# Substitutions in a minibinder against a Paenibacillus kinase

The surface this binder covers is a stretch of strands and neighbouring loops, where exposed hydrophobic side chains mix with backbone groups and a few charges. It belongs to 4-(cytidine 5'-diphospho)-2-C-methyl-D-erythritol kinase from Paenibacillus darwinianus.

Target sequence, possibly one domain of the enzyme: MRVYEKAPAKINLLLDVLHKRNDGFHEVEMIMTMVDLADRLTMEELPRDTIIISSQAGYIPLDEKNLAFQAARLIKDRYDVRKGVYIHLDKHIPVAAGLAGGSSDAAAALRGLNRLWGLNISKEELARLGAELGSDVPFCVTGGTAVARGRGEWLEP

Starting binder, 76 residues in three helices: MTEIERIQLEIKALLKEFEKYEGDPRMRKLFKIIELKYKLYKKLSEKYEGDKNMQNFAREQLNASAELAKAVLKEQ

Here is the predicted structure of the unmutated complex.
Amino acid sequence: MRVYEKAPAKINLLLDVLHKRNDGFHEVEMIMTMVDLADRLTMEELPRDTIIISSQAGYIPLDEKNLAFQAARLIKDRYDVRKGVYIHLDKHIPVAAGLAGGSSDAAAALRGLNRLWGLNISKEELARLGAELGSDVPFCVTGGTAVARGRGEWLEP
Amino acid sequence: MTEIERIQLEIKALLKEFEKYEGDPRMRKLFKIIELKYKLYKKLSEKYEGDKNMQNFAREQLNASAELAKAVLKEQ
């Protein structure tokens, strides 16, 4: 069977520039929100126990360096899933700092594999799994709008 | 109120409106948010002249805003 998931882009909107830290970076407060521009993932079960990624985009890795691949591996390892999966990434989110395209793909893979394999993982647990993949992945799992604080450099890749 | 603060308040208001709309009105609000994001980070760059970390941060946000605008227009 086939599962479809959207992977929306994240935007960061500066609310406040706070104190300057002793490392030379300012603490900043940001609103993060998801917008309609999205990658689109299609996931299909494979009879062989393998993970295959494809994409129309020639510039992204299709192996262990891809965060959607890592999400599939994490789910398979954590939940002892021995079935294979084919994931197609229809990339629309440009490669740019702060748009979280790769992280959103990983979040969509977590959500989609949860449905594909009927694992009944809660959204909260999917977000915790996402934290193992990258700092933006939990927000991309949850979606919506949130306020975050941090240094300016953590908003970079 | 500073210009930066005024822009930030306008962005917050637009985000609330953005959540309420679909279709063309929603896209117009998104483009306005992107425009204000540009303006904000240009003002930030001016305010923190000489602060290399803030300059780098602003430049990356300006680039991300430009790429987002181009991608959204391509979807239209």
């Amino acid at each position: 069977m086939r599962v479809y998931e959207k992977a929306p882009a994240k935007i960061n909107l500066l609310l406040d520039v706070l104190h300057k830290r002793n490392d030379g970076f300012h603490e900043v407060e940001m609103i993060m929100t998801m917008v309609d521009l999205a990658d689109r993932l299609t996931m299909e079960e494979l009879p062989r126990d393998t993970i295959i990624i494809s994409s129309q985009a020639g510039y992204i890795p299709l192996d262990e360096k891809n965060l959607a691949f890592q999400a599939a591996r994490l789910i398979k390892d954590r939940y002892d899933v021995r079935k294979g999966v084919y994931i197609h990434l229809d990339k629309h989110i440009p490669v740019a700092a702060g748009l979280a395209g790769g992280s959103s793909d990983a979040a969509a893979a977590l959500r989609g594999l949860n449905r594909l394999w009927g694992l009944n993982i809660s959204k909260e647990e999917l977000a915790r799994l996402g934290a193992e993949l990258g700092s933006d992945v939990p927000f991309c799992v949850t979606g919506g709008t949130a306020v975050a604080r941090g240094r300016g450099e953590w908003l970079e890749p | 109120m500073t210009e930066i603060e005024r822009i930030q308040l306008e962005i917050k208001a637009l985000l609330k409106e953005f959540e309420k709309y679909e279709g063309d009105p929603r896209m117009r609000k998104l483009f306005k948010i992107i425009e204000l994001k540009y303006k904000l980070y240009k003002k930030l760059s001016e305010k923190y002249e000489g602060d290399k970390n803030m300059q780098n941060f602003a430049r990356e946000q300006l680039n991300a805003s430009a790429e987002l605008a181009k991608a959204v227009l391509k979807e239209q």

All structures and binding outcomes here come from computation, and none has been measured. Each candidate makes substitutions in the binder and is compared with the best design so far.

## 1. M54Q

Binder M54, in helix 3, rests against target V17 and H26. What does a polar glutamine do here?

Prediction: The candidate ranks worse and is dropped. Q54 instead meets target W154 and L155, hydrogen bonding to the W154 backbone, and binder Y48 also leaves V17 and H26. The new bond apparently does not repay the lost packing.

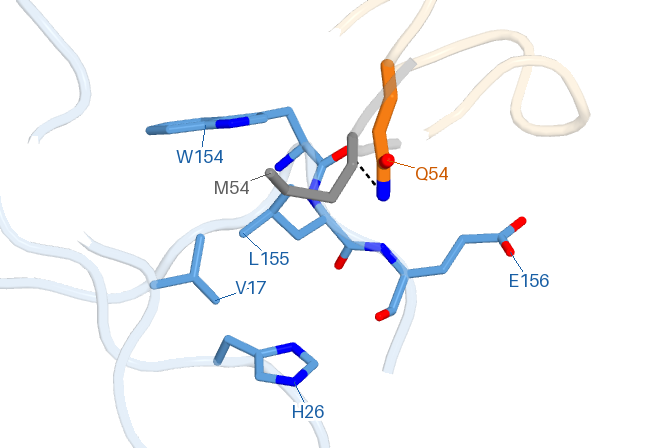
M54Q with target V17, H26, W154, L155 and E156; close-ups show the old side chain gray, the new orange and target residues blue. In every panel, a dashed line is a polar contact in that particular model; the text goes by what most predictions agree on, which may be fewer bonds.

## 2. K37A + E67Q

Binder K37, in helix 2, touches target L13 and hydrogen bonds to the N12 backbone, while binder E67, in helix 3, lies against target P94 and A96. What follows from removing both charges?

Prediction: The modelled interaction gets stronger, and both substitutions are carried forward. A37 only grazes L13, and Q67 keeps the glutamate's contacts. Fewer charges beside nonpolar surface may help, but neither substitution can be credited alone.

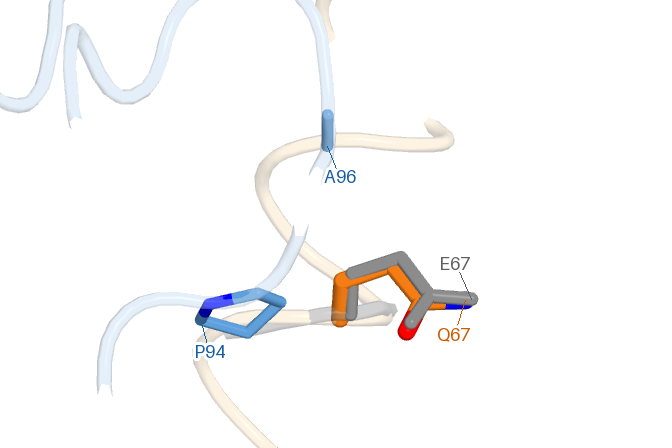
E67Q with target P94 and A96.

## 3. L68W

Binder L68, in helix 3, sits among target I11, L37 and L99. How does tryptophan fare there?

Prediction: It ranks far worse, with no reliable placement of the binder. The double ring is probably too broad for the space.

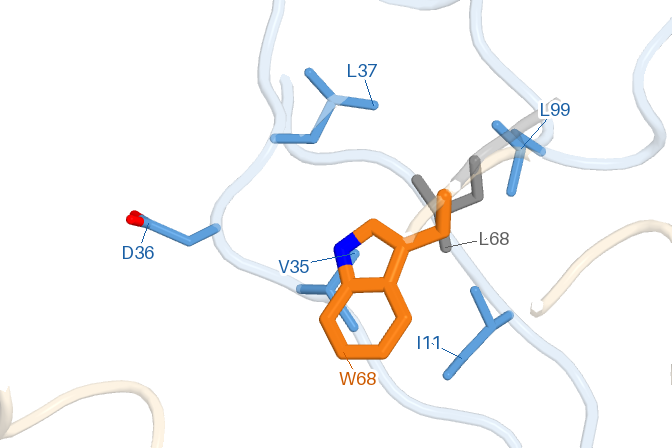
L68W with target I11, V35, D36, L37 and L99.

## 4. L30K

Binder L30, in helix 2, leans on target V35. What happens when it becomes a positively charged lysine?

Prediction: This is a far better predicted binder and becomes the best design so far. K30 lies along target D36, forming a salt bridge and a hydrogen bond to its backbone. Binder I33 picks up target I11 and V35, while helix 1 loses contacts with target L13 and L15. Pairing with the aspartate probably drives the gain.

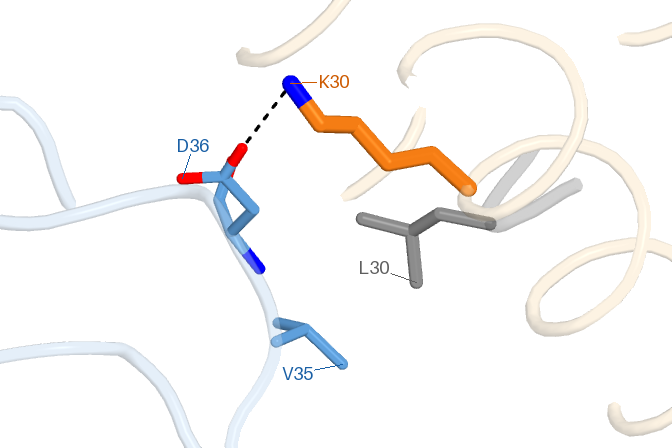
L30K with target V35 and D36.

## 5. L36A

Binder L36, in helix 2, now contacts target L13. What comes of trimming it to alanine?

Prediction: The ranking is about level, so L36 stays. A36 hardly reaches L13, and binder Q61 loses its hydrogen bond to target N12. The leucine seems to contribute little.

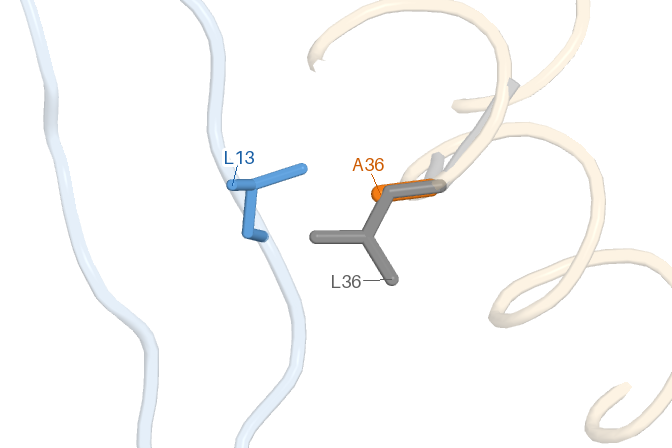
L36A with target L13.

## 6. Q61I

Binder Q61, in helix 3, hydrogen bonds to target N12. How does nonpolar isoleucine compare?

Prediction: The effect is strongly negative, and no dependable complex emerges. Isoleucine may leave N12 covered without a polar partner.

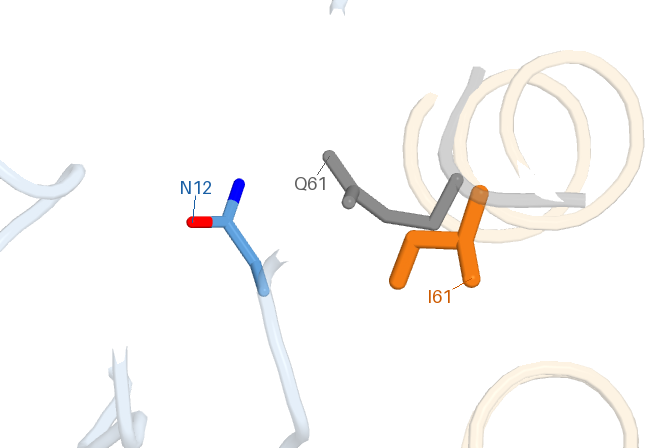
Q61I laid onto the earlier design's pose, with target N12.

## 7. L40W + S65I

Binder L40, in helix 2, covers target L13 and L14, and binder S65, in helix 3, brushes target I11. What do two larger hydrophobic residues bring?

Prediction: The pair ranks far worse. W40 keeps only L14, I65 finds no lasting partner, and binder L36 loses target L13. Crowding is plausible, though either substitution could be responsible.

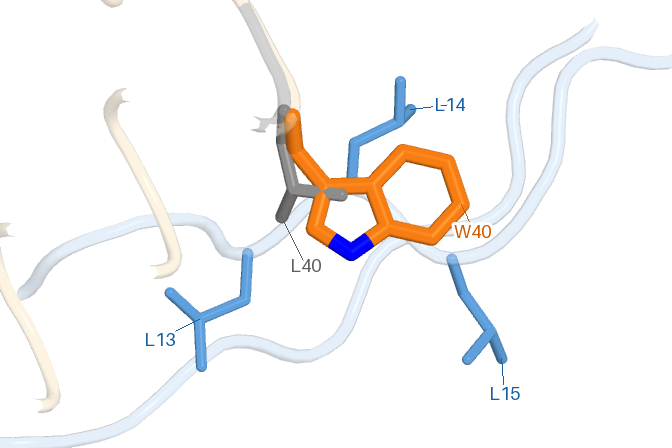
L40W with target L13, L14 and L15.

## 8. L40K

What if binder L40, against target L13 and L14, becomes lysine?

Prediction: Modelled binding is about unchanged, and L40 is retained. K40 touches only L14, perhaps through the hydrocarbon part of its chain. W40 also lost L13, so that loss is unlikely to explain the previous result.

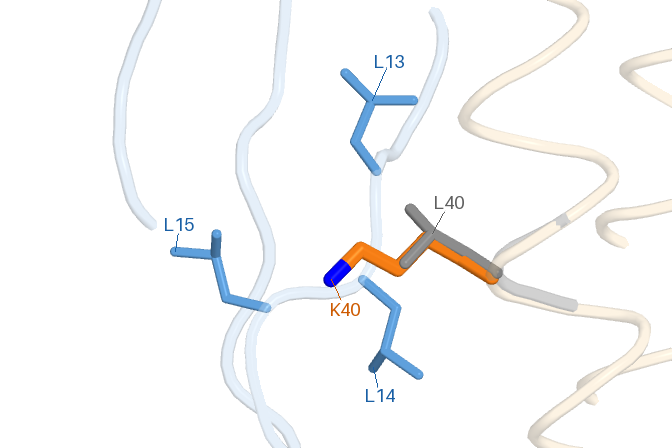
L40K with target L13, L14 and L15.

## 9. L36R

Binder L36 lies on target L13. What does a long, charged arginine change?

Prediction: The effect is roughly neutral, and the substitution is not kept. R36 still contacts L13. With alanine also tolerated, this position looks permissive.

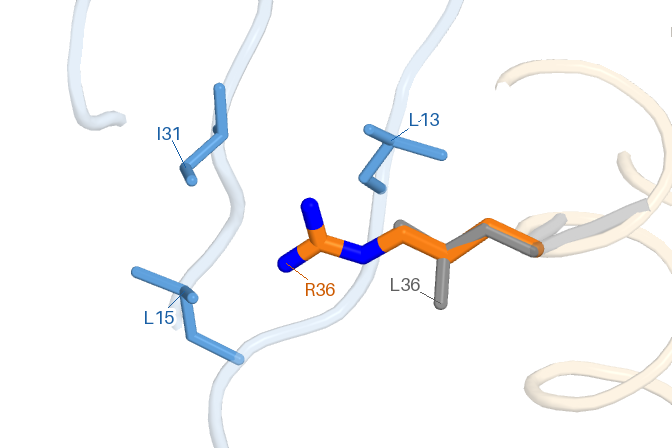
L36R with target L13, L15 and I31.

## 10. A71I

Binder A71, in helix 3, faces target L37 and P94. How does a branched isoleucine do there?

Prediction: The modelled interaction gets much weaker. I71 touches the same residues, but binder Q67 loses target P94 and binder L40 loses target L14. The extra bulk may wedge the helix away.

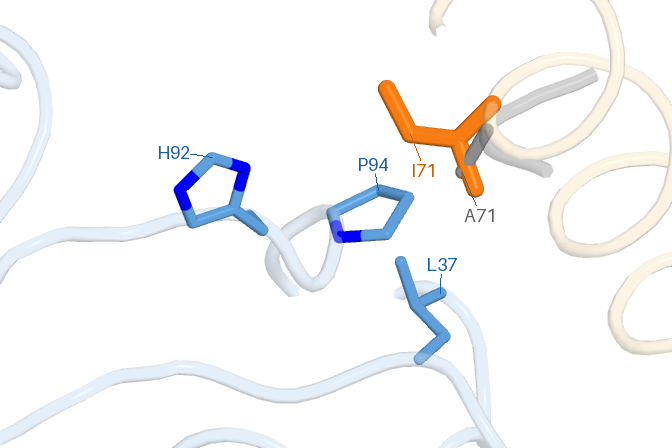
A71I with target L37, H92 and P94.

## 11. A71F

What about a flat aromatic ring in place of binder A71, beside target L37 and P94?

Prediction: It is a far poorer predicted binder. F71 reaches only L37, and binder K30 loses its bond to the target D36 backbone. Size again looks like the obstacle.

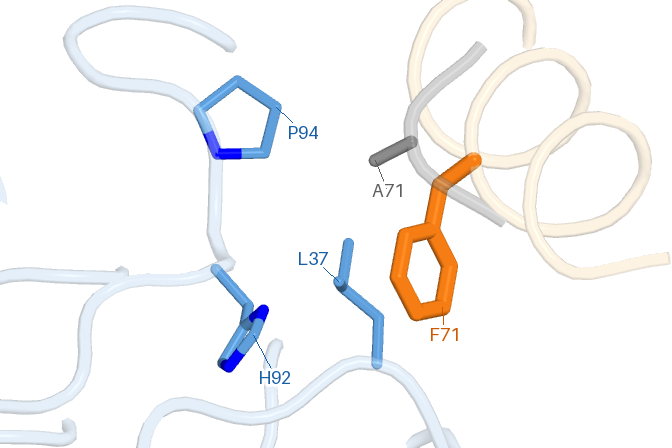
A71F with target L37, H92 and P94.

## 12. N53K + A71M

Binder N53, in helix 3, touches target F25 and hydrogen bonds to the G24 backbone; binder A71 meets target L37 and P94. How do two long, flexible side chains perform?

Prediction: Together they rank far worse. K53 touches G24 and F25 without the hydrogen bond. M71 adds target H92, but binder Q67 loses P94. This fits a size limit at position 71, although N53K may contribute.

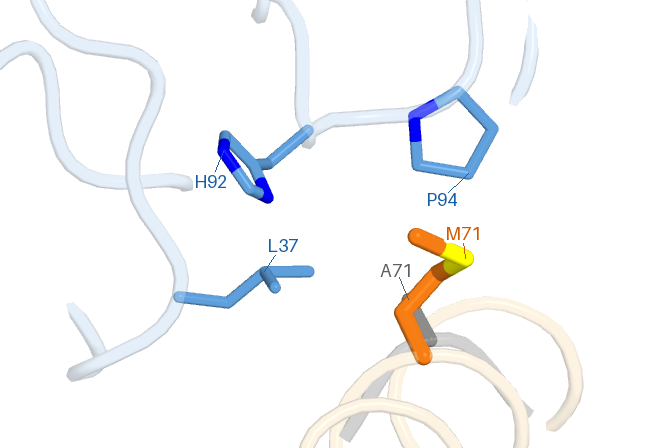
A71M with target L37, H92 and P94.

## 13. Y41S

Binder Y41, in helix 2, lies against target N12 and L14 and hydrogen bonds to both backbones. What happens with serine, a much shorter hydroxyl-bearing residue?

Prediction: The effect is negative. S41 makes no persistent contact, though binder F57 and Q61 pick up target L14. Serine is presumably too short to supply tyrosine's packing or bonds.

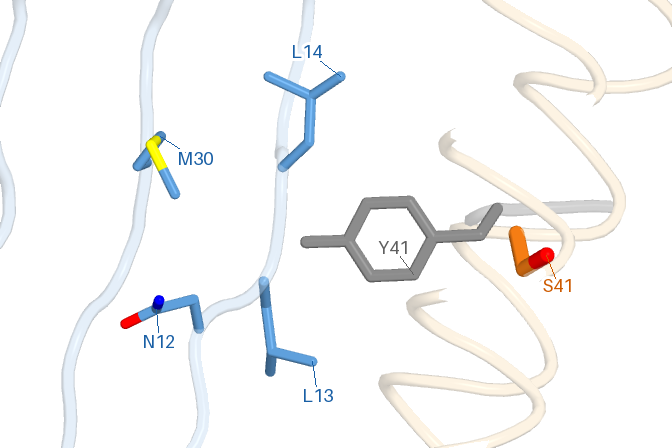
Y41S with target N12, L13, L14 and M30.

## 14. Q61L

Binder Q61 bonds to target N12. What does leucine, closer to glutamine in shape than isoleucine is, do here?

Prediction: It ranks far worse, and the binder's position becomes uncertain. Both nonpolar replacements fare alike, suggesting that polarity matters here.

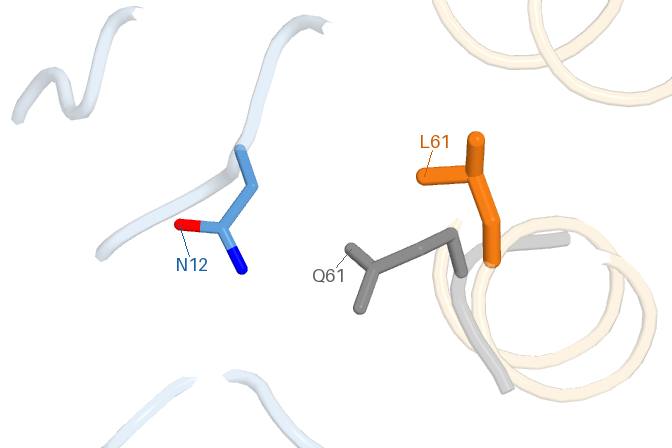
Q61L laid onto the earlier design's pose, with target N12.

## 15. L68Y

Binder L68 now nestles among target V35, L37 and L99. What is the effect of tyrosine?

Prediction: The candidate ranks about the same, so leucine stays. Y68 keeps those partners and adds target I11, while binder K30 loses its backbone bond to target D36. One ring seems to fit where tryptophan's two, in an earlier design, did not.

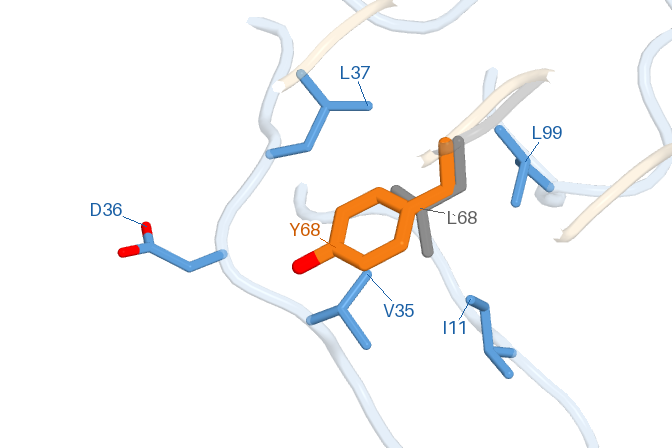
L68Y with target I11, V35, D36, L37 and L99.

## 16. A64Y

Binder A64, in helix 3, sits against target G98. How does tyrosine fare facing this loop?

Prediction: Modelled binding is much weaker. Y64 spreads over target A96, G98 and L99, but the binder loses K30's salt bridge to target D36 and Q61's bond to target N12. The ring probably disturbs the fit elsewhere.

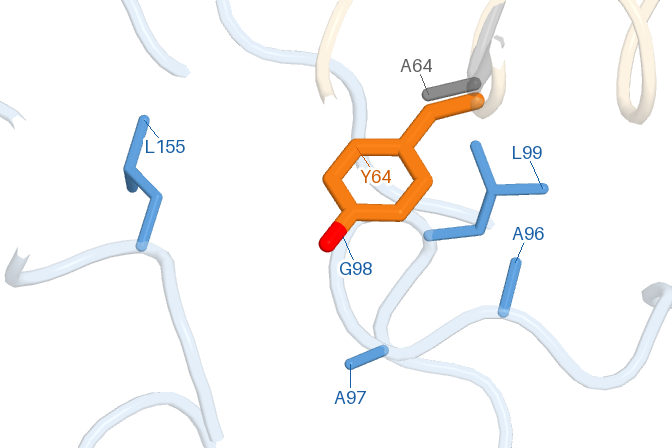
A64Y with target A96, A97, G98, L99 and L155.

## 17. K30R + M54Q

Binder K30 pairs with target D36, and binder M54 contacts target V17 and H26. What do arginine and glutamine do together?

Prediction: There is no clear change, and neither is adopted. R30 reproduces lysine's interactions. Q54 gives up V17 but hydrogen bonds to H26, and binder D51 loses its salt bridge to target K20. Staying beside H26 may explain why glutamine seems less costly this time, though R30 could be compensating.

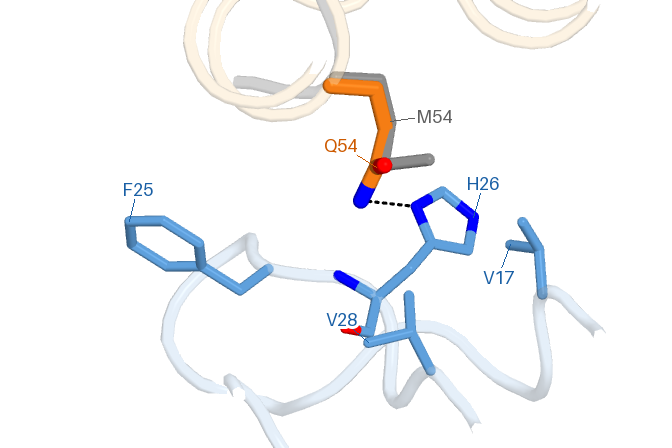
M54Q with target V17, F25, H26 and V28.

## 18. A37G + F57I

Binder A37 lightly touches target I11 and L13, while binder F57, in helix 3, covers target M30. What follows from shrinking both?

Prediction: The effect is strongly negative. The binder repositions, with G37 skimming target N12 and I57 skimming target L15, and binder K30's salt bridge disappears. Glycine may loosen the helix, or the ring on M30 may be missed; this pair cannot separate the two.

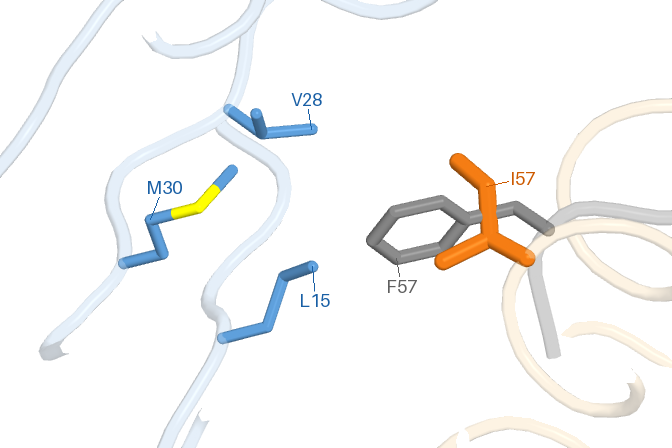
F57I with target L15, V28 and M30.

## 19. K30L + Y41F

Binder K30 bonds to target D36, and binder Y41 to the backbones of target N12 and L14. What happens with nonpolar residues at both sites?

Prediction: The candidate ranks far worse and sits differently. L30 meets target I11 and V35, F41 keeps only L14, and helix 1 regains target L15. The lost polar bonds probably matter, but leucine at 30 already ranked far below lysine, so the hydroxyl's share is unknown.

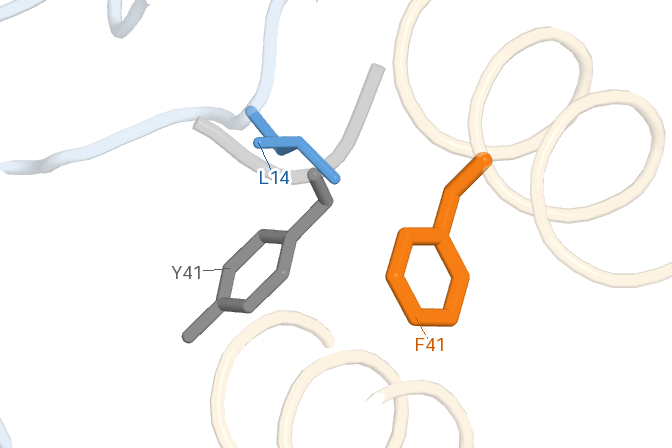
Y41F with target L14, the old binder laid onto the new pose.

## What this target wants

The best design overall carries L30K + K37A + E67Q. It ranks far better than the start and has a confidently predicted interface.

Final sequence: MTEIERIQLEIKALLKEFEKYEGDPRMRKKFKIIELAYKLYKKLSEKYEGDKNMQNFAREQLNASAQLAKAVLKEQ

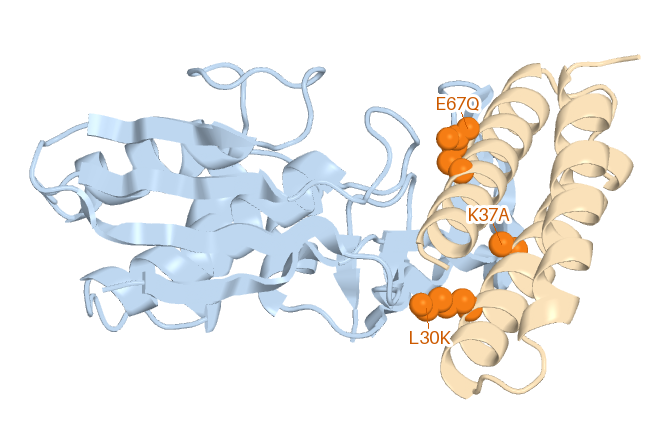
The final complex, target pale blue and binder pale orange, with side chains that differ from the start as orange spheres.

The predictions favor an interface carried by helices 2 and 3. They call for a positive side chain at binder position 30 to pair with target D36, tyrosine at 41 against the target N12 and L14 backbones, and polar glutamine at 61 facing N12.

Around these, they favor keeping hydrophobic cover: binder M54 on target V17 and H26, leucine or tyrosine at 68 among target V35, L37 and L99, and, less certainly, F57 on target M30. Binder A37 and Q67 are supported only as a pair. Position 36 is permissive, and 40 accepts lysine.

The changes to avoid are nonpolar residues at 61, tryptophan at 68, and bulk at 64 and 71, where alanine appears to let helix 3 lie close to the target's loops.